Shaping a minibinder against a bacterial response regulator

An arginine stood out at this site, a positive charge at the end of a row of greasy helical side chains. The target was a bacterial response regulator, and the binder had 73 residues. All structures and binding effects here came from modelling and should not be taken as experimental results.

Target sequence: MSDTKARLLLVDDEESFRTTLGKRLTERQYDVKSVGSGMEALDLLATTPIDVVILDIRMPGLSGIETLAEIRAKHLGVEVVLLTGHGDVPSAVEGMRLGAFDYLMKPYEIEGLLAKIEEAHAVKKEREERLRKAEERAQLDRLEKSMRF

Starting binder: SKFRPRKGPLTNETEYKMIAAGRRLKKALRELGLDEEIPAAQVEFYDTAPQIPEEEIDDLADDMIERAREALQ

That arginine was the target's R97, following V89, P90, A92, V93 and M96. The binder's first helix lay along these nonpolar residues and a neighbouring strand, while its second reached M96, R97 and R130. The starting design was the initial incumbent.

Round one changed the binder's Y to T at position 46, and the predicted hold became far looser. The tyrosine, on the second helix, had rested against the target's M96 and R97. The variant could not be placed reliably, perhaps because threonine was too short to cover them.

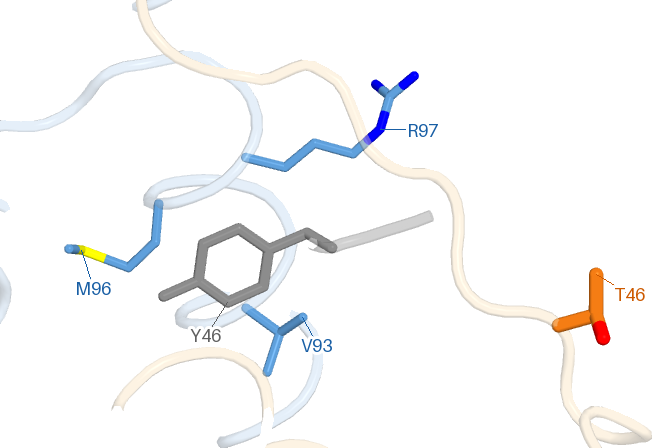
Y to T at position 46, overlaid on the earlier pose by V93, M96 and R97, with the old side chain gray, the new orange and target residues blue. Each close-up shows one of several predicted models, with close polar atoms joined by dashes; the description keeps to bonds found in a majority of the models.

With Q to R at position 42 in round two, the modelled grip loosened. This second-helix glutamine had only grazed the target's M96, R97, G99 and A100. No dependable pose emerged, and a long cation so near R97 may have been unwelcome.

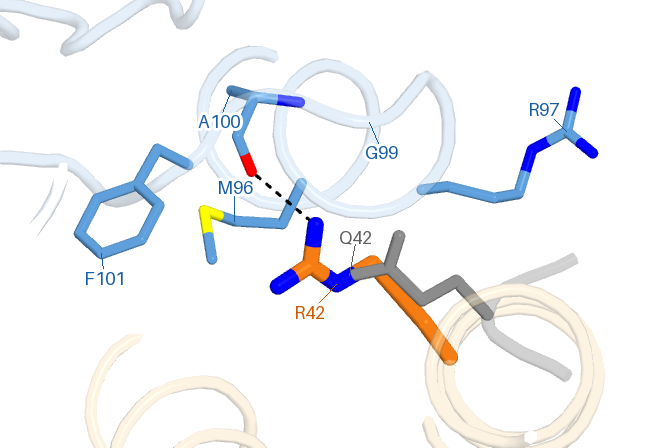
Q to R at position 42, near target M96, R97 and A100.

Round three, Y to F at position 46, was computed to be neutral for binding. Phenylalanine kept the target's M96 and R97 and added V93, which the binder's M18 lost. The hydroxyl seemed dispensable, but the incumbent stayed.

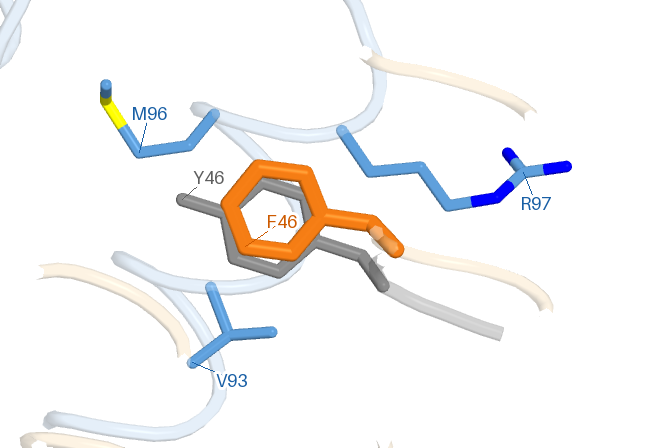
Y to F at position 46, beside target V93, M96 and R97.

Predicted affinity fell in round four, after I to K at position 19. This first-helix isoleucine had nestled against the target's A92, V93 and Y103. Lysine left the pose uncertain, probably because burying a charge among those side chains was costly.

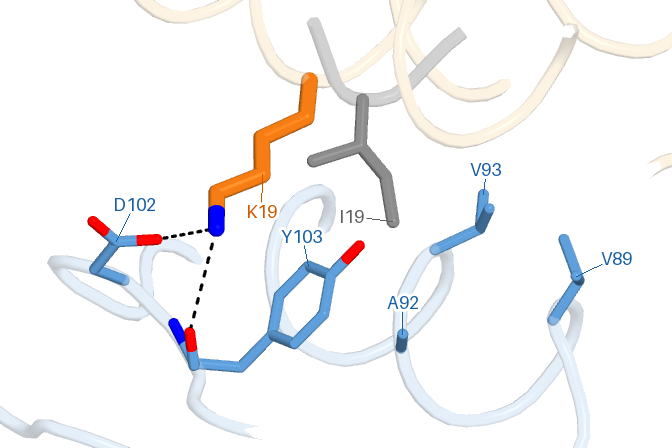
I to K at position 19, among target A92, V93 and Y103.

In round five, D to Y at position 47 lost heavily to the incumbent on predicted binding. The second-helix aspartate had formed a salt bridge with the target's R97. Tyrosine had no charge to offer, and no convincing complex was found.

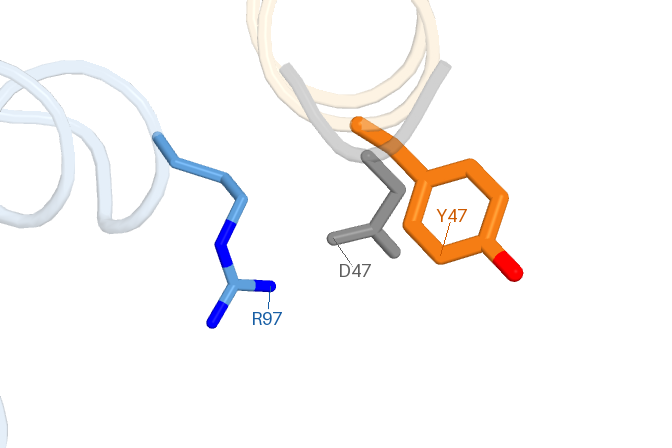
D to Y at position 47, facing target R97.

Round six changed Y to L at position 46 and left the modelled hold much looser. The pose was unresolved, suggesting that a branched greasy group could not replace a flat ring against the target's M96 and R97.

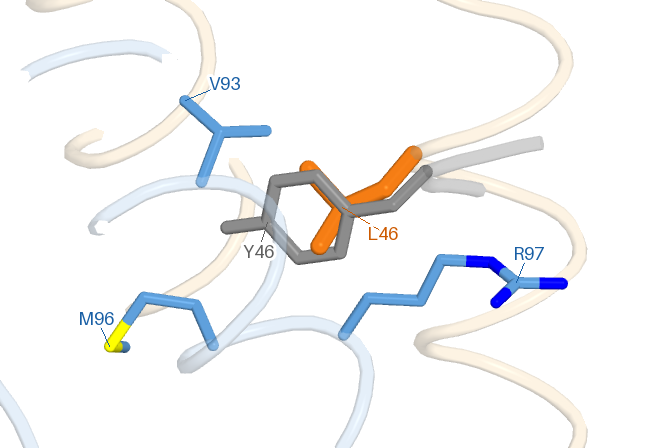
Y to L at position 46, by target V93, M96 and R97.

The computed grip slackened with Y to W at position 46 in round seven. Tryptophan was aromatic, yet gave no trustworthy placement. Its double ring was perhaps too large for the spot by the target's M96 and R97.

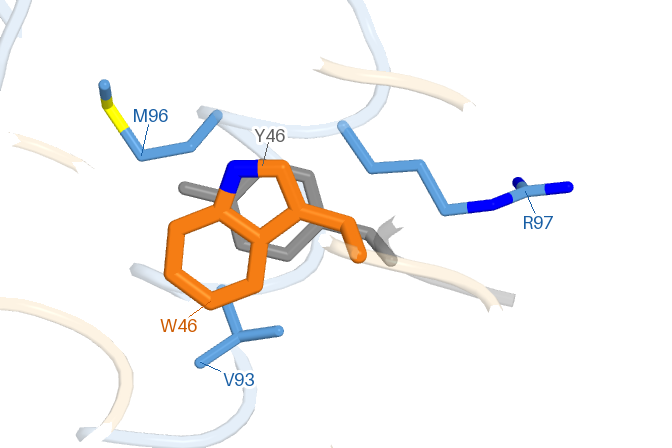
Y to W at position 46, next to target V93, M96 and R97.

Round eight, Q to E at position 42, was predicted to favor binding strongly and became the incumbent. Glutamate merely brushed the target's M96 and G99. Elsewhere, the binder's K26 gained a hydrogen bond to the target's A100 backbone, and its Y46 reached V93 as M18 let go. Better seating may have helped, though the glutamate's own contacts explained little.

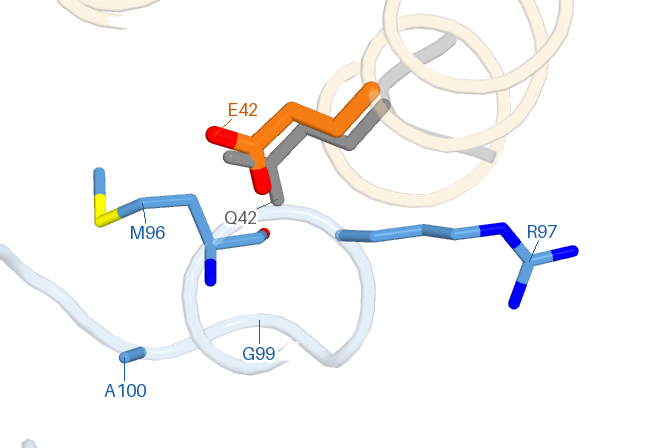
Q to E at position 42, near target M96, R97 and G99.

Expected affinity was essentially unchanged after D to E at position 35 in round nine. The longer acid, on the second helix, kept the salt bridge to the target's R130 and added one to R127, but approached its like-charged E79. These effects may have cancelled, and aspartate stayed.

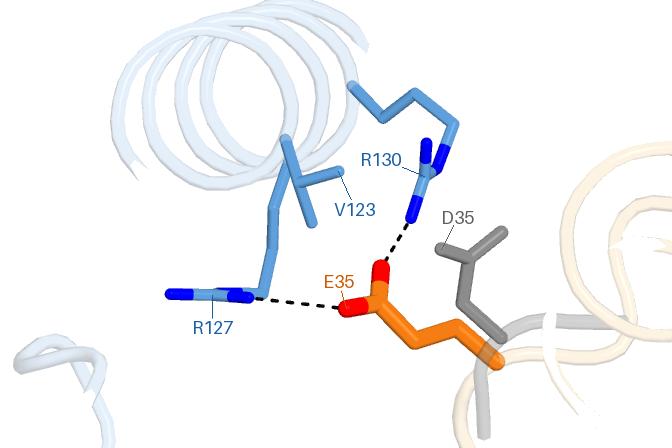
D to E at position 35, with target R127 and R130.

In round ten, E to M at position 15 beat the incumbent on predicted binding and was carried forward. Both side chains lay against the target's V89, P90 and V93 from the first helix. Methionine presumably suited that oily surface better than a carboxylate, which prefers water.

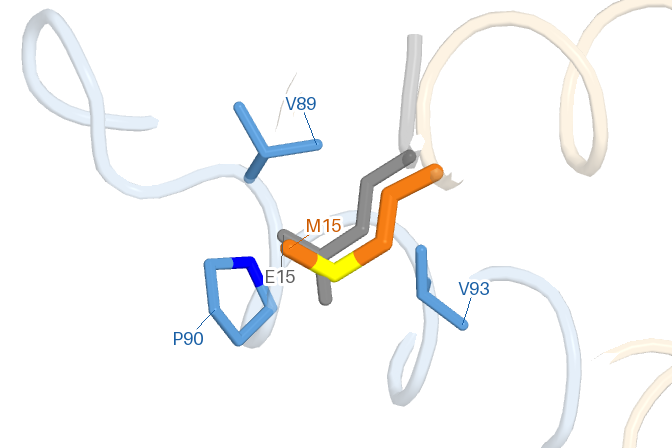
E to M at position 15, against target V89, P90 and V93.

Round eleven changed R to K at position 30, and the predicted hold was far weaker. The first-helix arginine had leaned on the target's V123, whereas lysine yielded no reliable pose. Charge was conserved, so the broad guanidinium group may have mattered, though that contact hardly explained so large a loss.

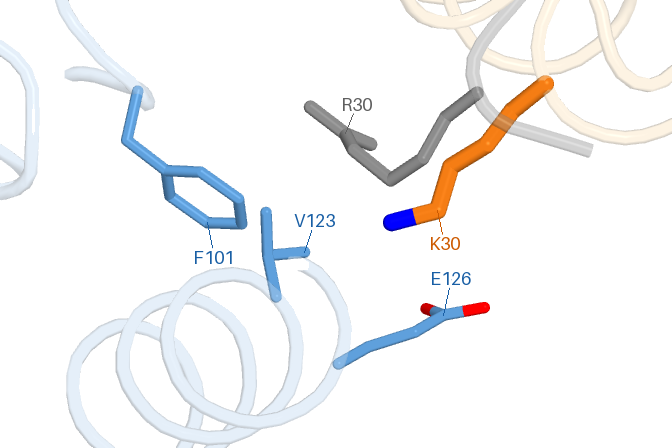
R to K at position 30, near target F101, V123 and E126.

With N to D at position 12 in round twelve, the modelled grip tightened, giving a new incumbent. Both residues touched the target's V89, so contacts did not account for the gain. An aspartate at the start of the first helix might have steadied it.

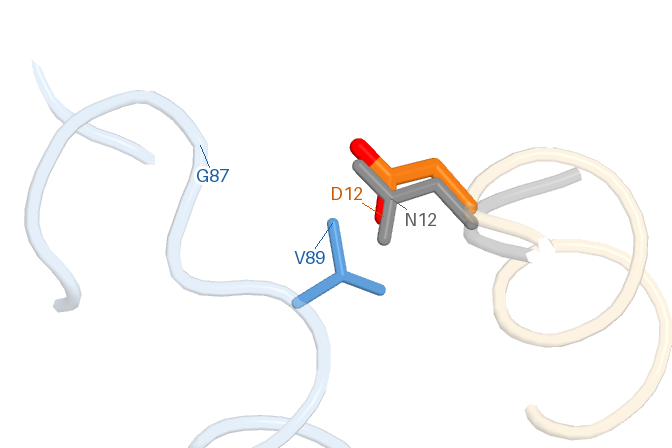
N to D at position 12, beside target G87 and V89.

Round thirteen, E to A at position 42, was neutral for computed binding, and glutamate stayed. Alanine skimmed the target's M96 and R97 but no longer G99, while the binder's D35 settled against R130. The tie argued that negative charge was not essential here.

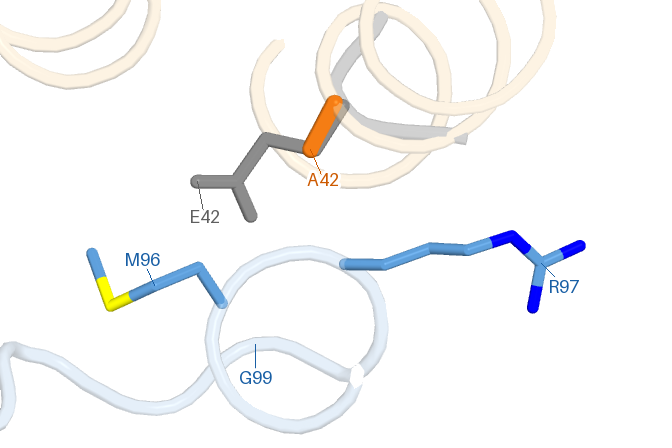
E to A at position 42, by target M96, R97 and G99.

Predicted affinity held level after R to Q at position 23 in round fourteen. The first-helix arginine had paired with the target's D102 while sitting close to its positive K116. Glutamine exchanged both for contact with M96 and a hydrogen bond to the F101 backbone, apparently an even trade. Arginine was retained.

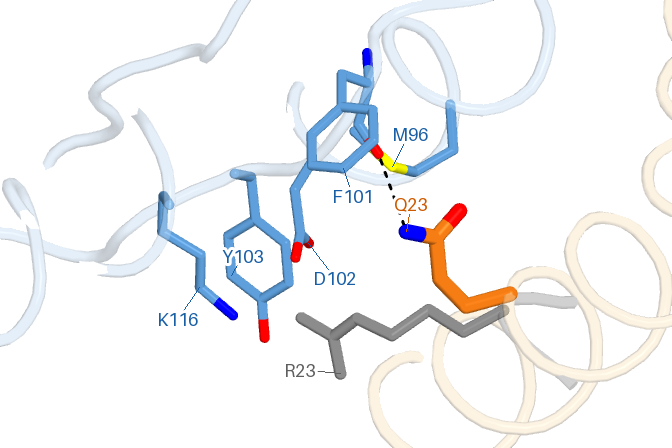
R to Q at position 23, with target M96, F101, D102 and K116.

In round fifteen, E to R at position 42 fell far behind the incumbent on modelled binding. Where glutamate had hardly made contact, arginine pressed against the target's M96 and hydrogen-bonded to the M96 and A100 backbones. However, the binder's K26 lost its bond to A100, and its D12 left V89. Arginine seemed to compete with K26 and disturb the fit.

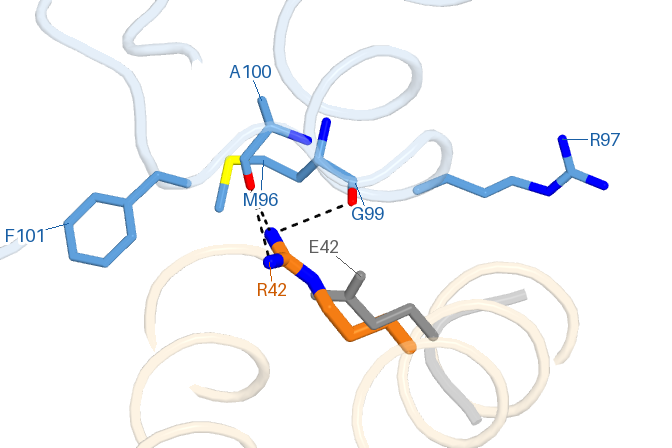
E to R at position 42, near target M96, R97 and A100.

Round sixteen changed D to T at position 47, and the predicted hold loosened sharply. The salt bridge to the target's R97 dwindled to a glancing touch, and closer contact between the binder's D35 and the target's R130 did not compensate. As with tyrosine, the missing charge was the likely cause.

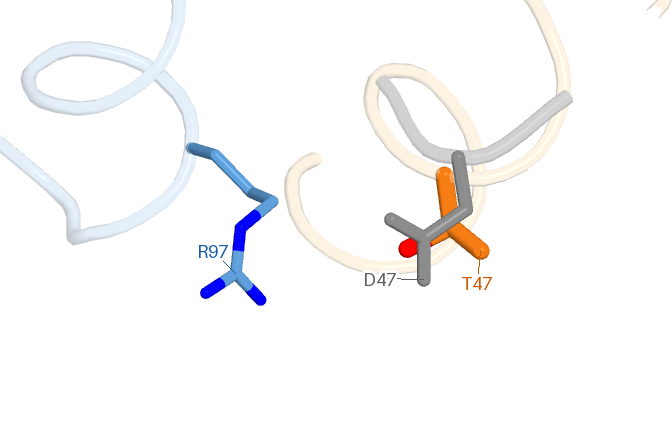
D to T at position 47, opposite target R97.

The best design carried Q to E at position 42, E to M at position 15 and N to D at position 12. It was predicted to bind far better than the start, with a confidently modelled interface.

Final binder: SKFRPRKGPLTDETMYKMIAAGRRLKKALRELGLDEEIPAAEVEFYDTAPQIPEEEIDDLADDMIERAREALQ

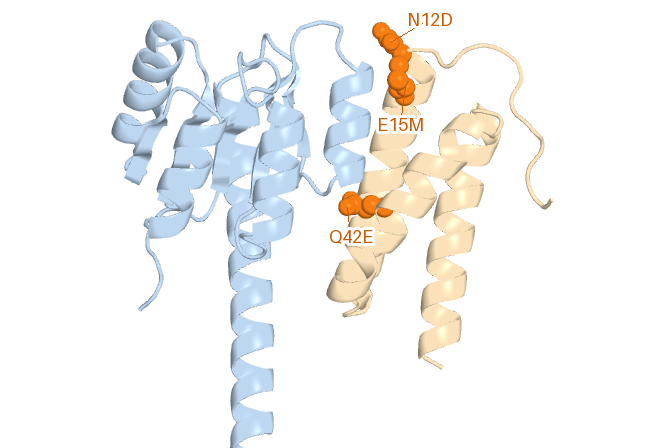
The final complex, target pale blue and binder pale orange, with side chains that differ from the start as orange spheres.

The predictions favored nonpolar binder side chains over the target's V89 to V93 patch, with methionine at position 15 and isoleucine at 19, rather than charged ones. They favored a single aromatic ring at 46, tyrosine or phenylalanine, against the target's M96 and R97, and aspartate at 47 to pair with R97. Arginine was preferred at binder position 30, aspartate at 12, and glutamate or alanine at 42. Position 35 accepted either acid and 23 accepted arginine or glutamine, while the binder's K26, bonded to the target's backbone, went untested. The choices predicted to cost binding were lysine at 19 or 30, arginine at 42, threonine, leucine or tryptophan at 46, and giving up the acid at 47.